A binder for this DUF3237 domain-containing protein faces a problem of mixed chemistry. The site consists of strands and neighbouring loops in which nonpolar side chains lie among charges and backbone groups. Covering nonpolar surface is generally favourable, but any polar group that loses its water in the process needs a new partner.

The target sequence is: MQSQQQSKGEVITEMRGKTDSFSIKDISSSGVKMENNDVGQITGKYQGSFMETVSIHMKTDGTSEWEGKGIQMVGKDMVVVTGHGKGHRGPDGNVMFEGEQKYMTQSPNLSWLNTTKAWIEGAANQADQTFTAKVYAKK

The starting design, an 83-residue minibinder, is: MTREQRRRRLRNGRKFARQAIRAIRRLARRLPKDEAVTLAREAAATLALFLEENFGLGDAELSLEVDVDEDGDVSVRFRERRR

Structures and outcomes alike are computed, and none has been confirmed by experiment. The binder presents two helices. The first lies along target F22, I24 and I27 and reaches the target loop at A127 and D128, while the second meets target I27, G31, T60 and R89. Each candidate is made from, and compared with, the best design so far, called the parent.

## Candidate 1: A23->E

With A23->E in the binder's first helix, predicted affinity is lower. Alanine rests against target I24, whereas the glutamate variant has no reliable placement on the target. A larger, charged group may be hard to accommodate in this parent, which is retained.

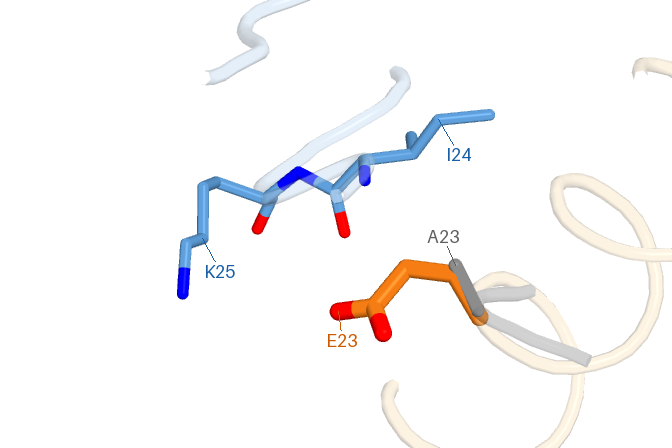
A23->E beside target I24 and K25, with the old side chain gray, the new one orange and target residues blue. These views use one predicted model apiece and draw its polar contacts as dashes; the text goes by what most predictions agree on, which may be fewer bonds.

## Candidate 2: L64->V

The change L64->V, in the binder's first strand, makes the modelled interaction stronger. Neither side chain keeps contact with the target, so the effect is presumably indirect. Elsewhere, binder Q19 gains packing and a backbone hydrogen bond with target I24, and binder E42 meets target S29. This candidate becomes the parent.

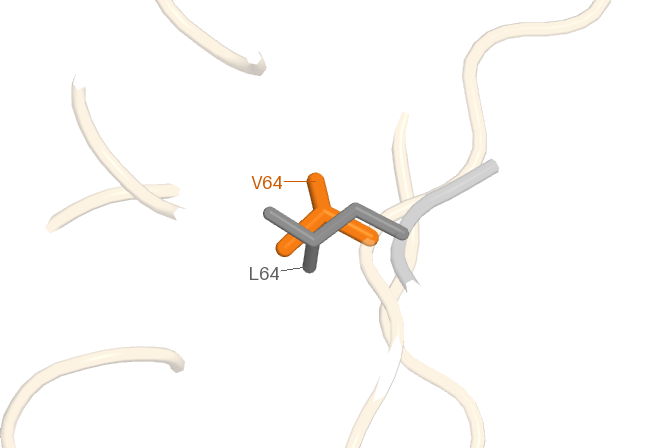
L64->V, with no target residue near enough to be drawn.

## Candidate 3: F50->K

Predicted affinity is far lower with F50->K in the second helix. The ring spreads over target G31, V32, M58 and T60. Lysine keeps only M58 among these and adds a hydrogen bond to the backbone of target K59, while binder Q19, N54 and F55 also lose contacts. The new bond apparently cannot replace a broad nonpolar face, and F50 stays.

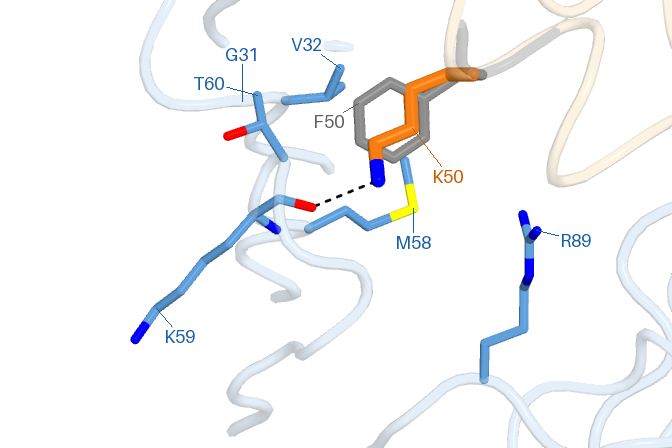
F50->K among target G31, V32, M58, K59, T60 and R89.

## Candidate 4: L47->M and F55->L

Pairing L47->M with F55->L in the second helix weakens the modelled interaction. Binder L47 only grazes target I27, whereas methionine lies against both I24 and I27. At binder position 55, leucine keeps the ring's contact with target Q126 but loses A127. Binder F16 also parts from target I24. The cost cannot be assigned to either change alone, and neither is kept.

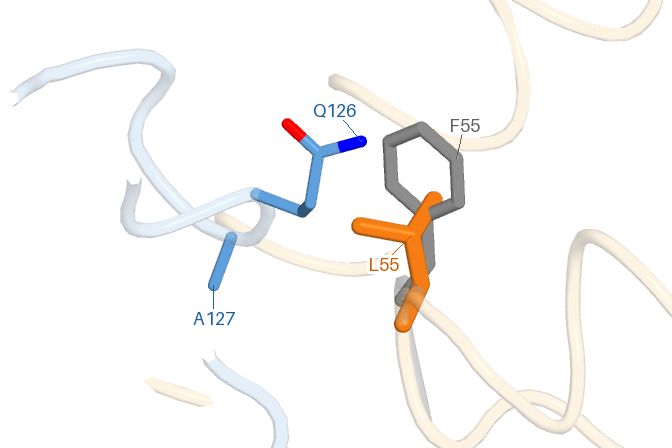
F55->L beside target Q126 and A127.

## Candidate 5: A23->E and L47->I

When A23->E is combined with L47->I, predicted affinity is higher. Glutamate turns alanine's marginal contacts with target I24 and I27 into packing, despite the like charge of target D26 nearby. Isoleucine settles against target I27, and binder F50 gains target K59.

Both changes are carried forward. Since A23->E alone is unfavourable in the starting design, its effect may depend on its surroundings, which now include binder V64 and I47, but this pair does not separate the two contributions.

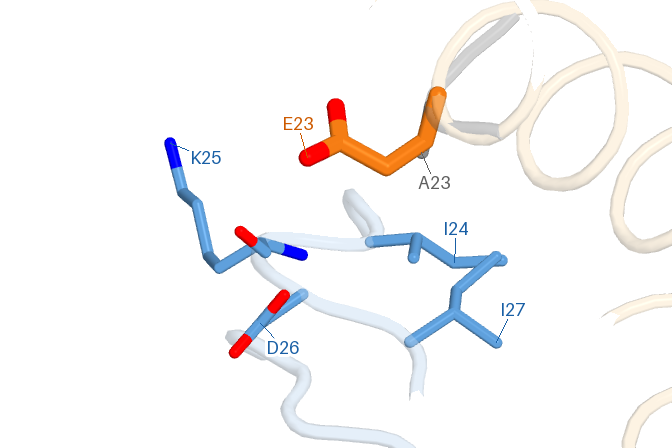
A23->E beside target I24, K25, D26 and I27.

## Candidate 6: F55->I

The modelled interaction gets weaker with F55->I. Phenylalanine lies against target Q126 and A127, but isoleucine only brushes A127. The binder shifts, and its R9 and N12 lose their hold on A127, although N12 finds a hydrogen bond to target D128. The shorter, branched side chain seems less able to seat this loop, and the parent stands.

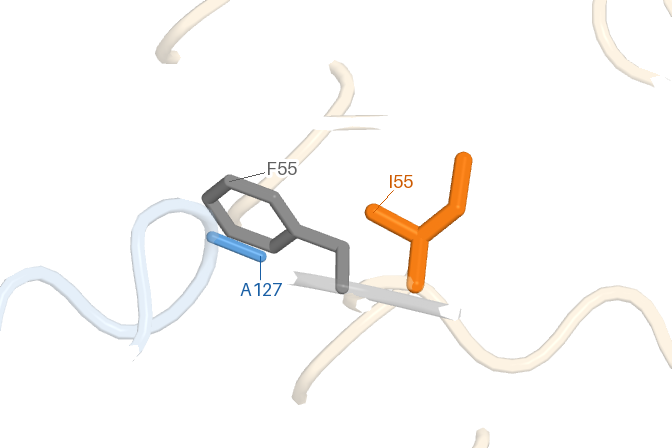
F55->I near target A127, with the old binder laid onto the new pose.

## Candidate 7: F16->L

F16->L, in the first helix, gives far lower predicted affinity. The ring occupies a nonpolar patch formed by target F22, I24 and M34, and with leucine no dependable arrangement of the complex emerges. Hydrophobicity alone appears insufficient, perhaps because the patch needs the ring's reach and flat face. F16 is retained.

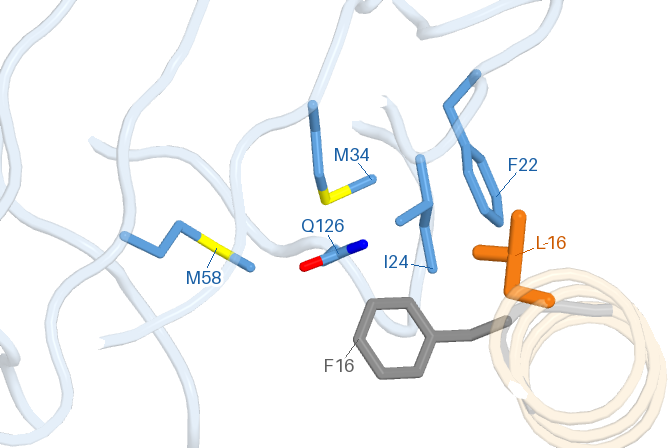
F16->L laid onto the parent's pose, with target F22, I24, M34, M58 and Q126.

## Candidate 8: F55->T

With F55->T, the modelled interaction becomes much weaker. The ring that covers target Q126 and A127 is gone, and the binder's position becomes uncertain. Threonine is both smaller and more polar, and either property could contribute. The change is dropped.

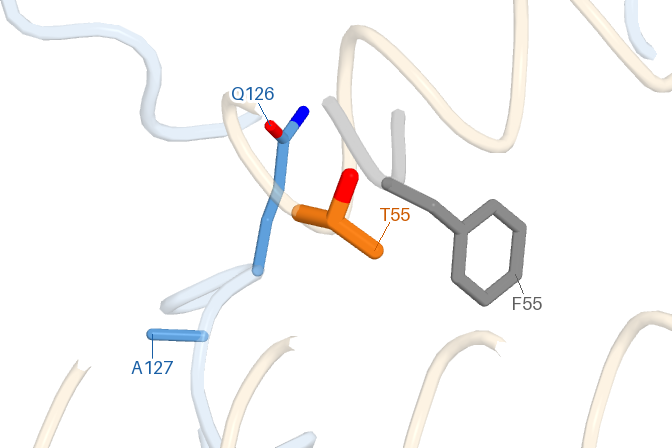
F55->T beside target Q126 and A127.

## Candidate 9: F55->A

Predicted affinity is much lower after F55->A, which is also discarded. A methyl group replaces the side chain that meets target Q126 and A127, and the binder cannot be placed with confidence. Because alanine adds no polar group, the result points to lost bulk as a sufficient cause.

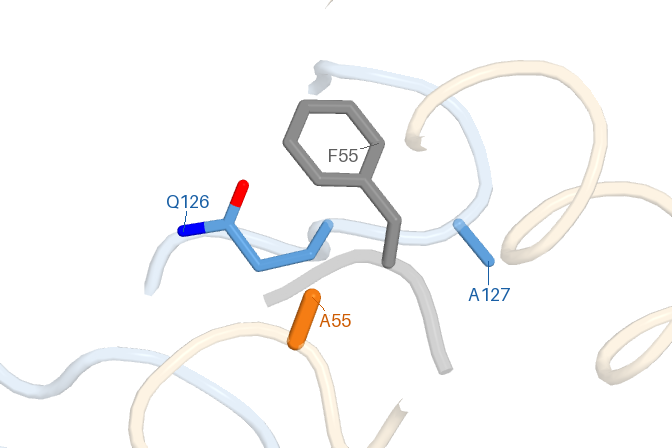
F55->A beside target Q126 and A127.

## Candidate 10: F16->S

The change F16->S greatly weakens the modelled interaction. Serine offers a small hydroxyl where the ring meets target F22, I24 and M34, and no well-defined complex results. As with leucine, loss of aromatic packing is the likely cause, and the parent keeps F16.

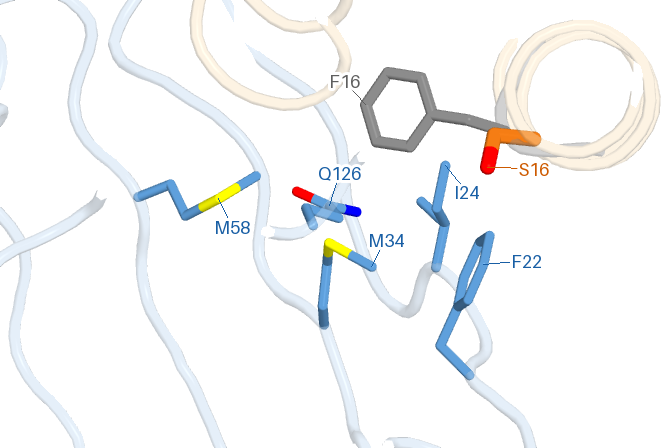
F16->S laid onto the parent's pose, with target F22, I24, M34, M58 and Q126.

## Candidate 11: A20->V

For A20->V in the first helix, predicted affinity is far lower. Alanine lies just within reach of target I24 and I27, and valine leaves the binding geometry unresolved. Its extra methyl groups may crowd the interface, or its branching may strain the helix. Light contact need not mean spare room, and A20 remains.

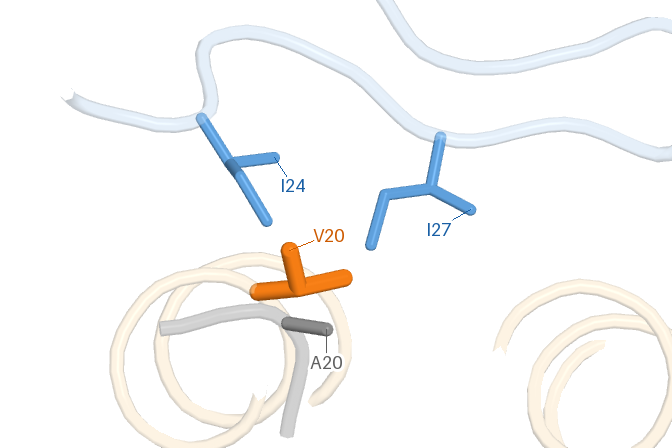
A20->V laid onto the parent's pose, with target I24 and I27.

## Candidate 12: F55->N

F55->N leaves the modelled interaction far weaker. Asparagine gives up target Q126 and A127 and finds no lasting partner. The binder moves, its E23 and L27 gaining contacts around target I24 while its R9 and N12 lose target A127. This again suggests that the ring, which is retained, helps position both helices against the loop.

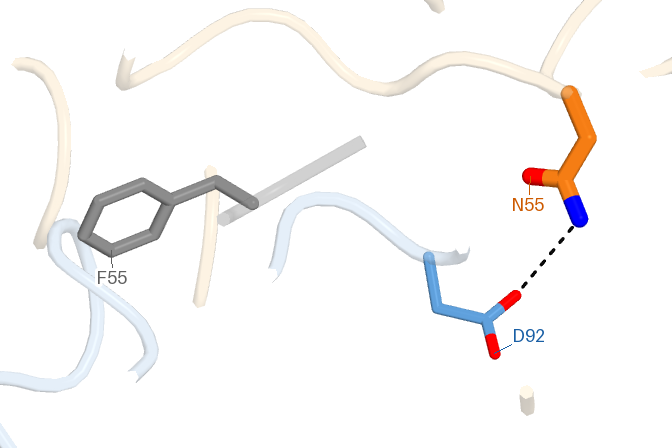
F55->N with target D92, the old binder laid onto the new pose.

## Candidate 13: R8->N and R9->F

Together, R8->N and R9->F in the first helix make predicted affinity much lower. Both arginines form salt bridges with target D128. Their replacements lie against target A127, with phenylalanine also reaching Q126, while binder F55 loses both of those residues. Lost charge pairing and competition between the rings are both plausible causes. Neither change is kept.

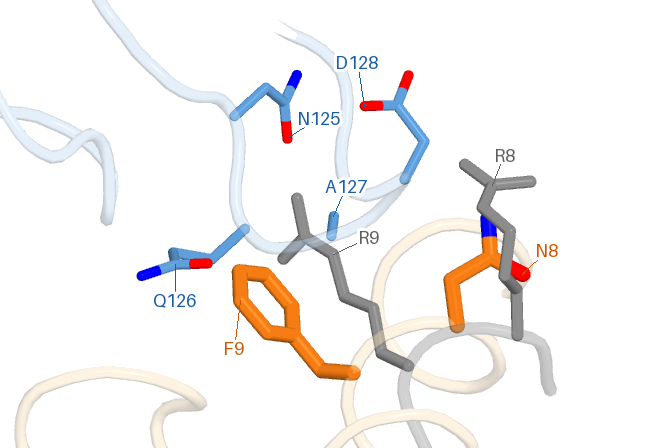
R8->N and R9->F beside target N125, Q126, A127 and D128.

## Candidate 14: L27->K

The modelled interaction gets stronger with L27->K in the first helix. Leucine only skims target D26 and I27, whereas lysine forms a salt bridge with D26 and a hydrogen bond to the I27 backbone. Its positive charge may also ease repulsion between binder E23 and target D26. Although binder F16 loses target M34, this candidate becomes the parent.

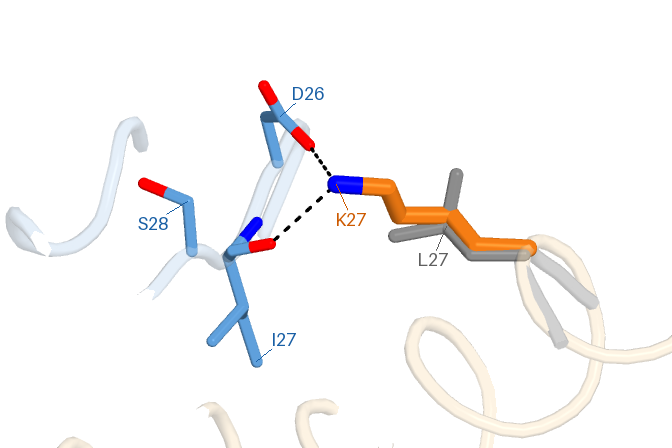
L27->K beside target D26, I27 and S28.

## Candidate 15: R8->V and K15->R

Predicted affinity is essentially unchanged by R8->V with K15->R. Valine gives up the salt bridge to target D128 and scarcely reaches A127, while arginine rests on target F22 as lysine does. The bridge from binder R8 may be dispensable while R9 remains, though the two changes could also offset each other. The parent stands.

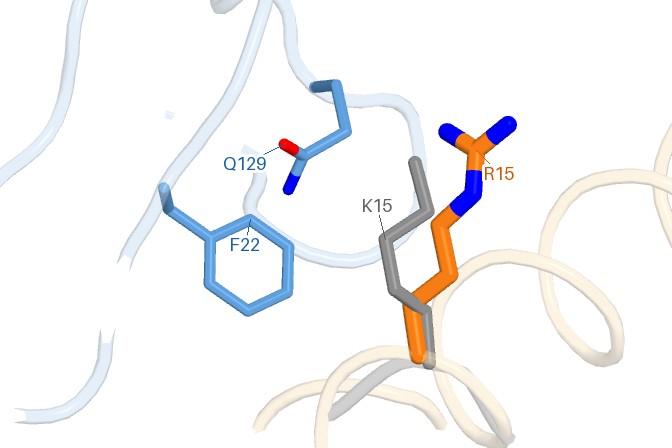
K15->R beside target F22 and Q129.

## Candidate 16: I47->L

Restoring the starting residue through I47->L makes predicted affinity higher. Leucine has less contact with target I27 than isoleucine does, and binder E23 loses target I24. However, binder I24 now meets target I27, and binder F16 gains target V32 and M34. Leucine may let the surrounding side chains fit better, and it is carried forward.

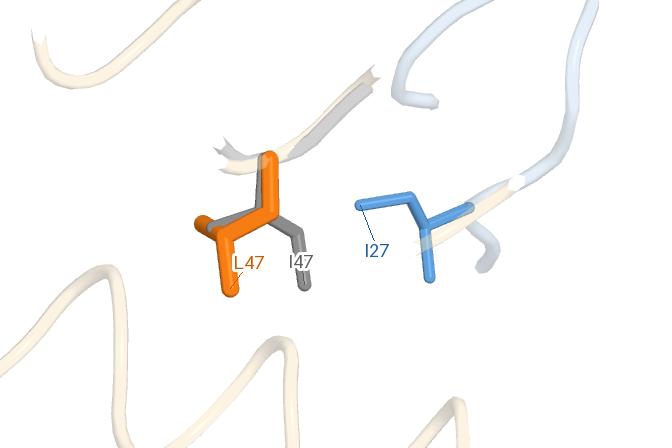
I47->L beside target I27.

## Candidate 17: T46->V

The modelled interaction holds about steady with T46->V in the second helix. Valine keeps threonine's packing against target I27, G31 and T60 and adds S29, but lacks its hydrogen bond to the target S28 backbone. Binder F50 loses target G31 and T60. The similar shape seems to suffice without offering an advantage, so T46 stays.

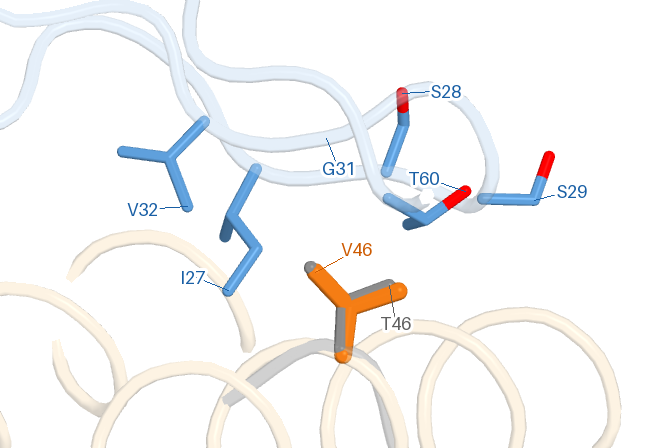
T46->V among target I27, S28, S29, G31, V32 and T60.

## Candidate 18: E42->D

After E42->D in the second helix, predicted affinity is about the same. Both acidic side chains touch target S29, suggesting that this contact tolerates a shorter reach. The parent is retained.

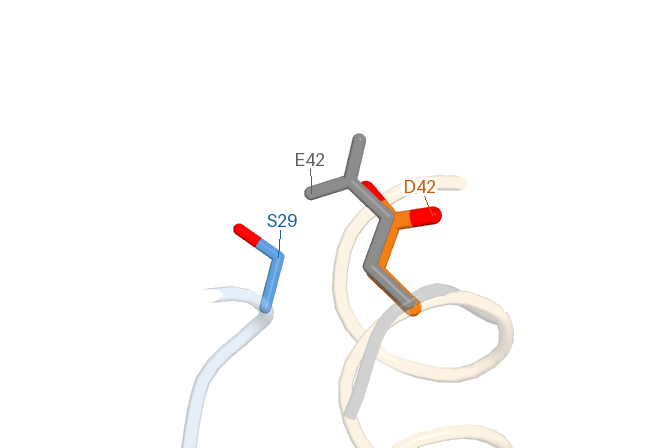
E42->D beside target S29.

## The resulting design

The best design overall is candidate 16, which carries A23->E, L27->K and L64->V and has far higher predicted affinity than the start.

Its sequence is: MTREQRRRRLRNGRKFARQAIREIRRKARRLPKDEAVTLAREAAATLALFLEENFGLGDAELSVEVDVDEDGDVSVRFRERRR

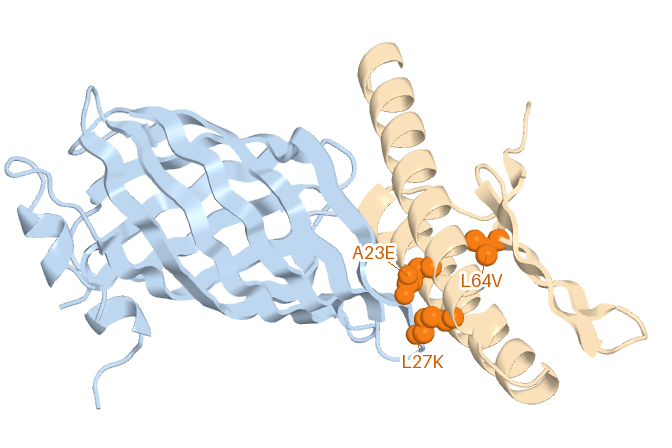
The whole final complex, with the target pale blue, the binder pale orange and side chains that differ from the start as orange spheres.

The predictions favour a binder built around three aromatic side chains. Binder F16 covers the nonpolar patch around target F22, I24 and M34, binder F50 spans target G31, V32 and M58 through T60, and binder F55 lies against target Q126 and A127. Every candidate that replaces one of these rings has lower predicted affinity, even when the substitute is hydrophobic.

Around the rings, the predictions favour complementary polar groups: lysine at binder position 27 for target D26, and positive charge facing target D128, as binder R9 supplies. In the final model, binder N12 and Q19 also form hydrogen bonds to the target backbone and binder E53 pairs with target R89, though none of these is varied. Within the binder, leucine is preferred to isoleucine at 47 and valine to leucine at 64, while the value of glutamate at 23 appears to depend on context. Positions 42 and 46 tolerate the close analogues tried.

The changes to avoid, on these predictions, are replacing the three rings with smaller or polar side chains, enlarging binder A20 to valine, and exchanging both arginines that face target D128 for neutral residues.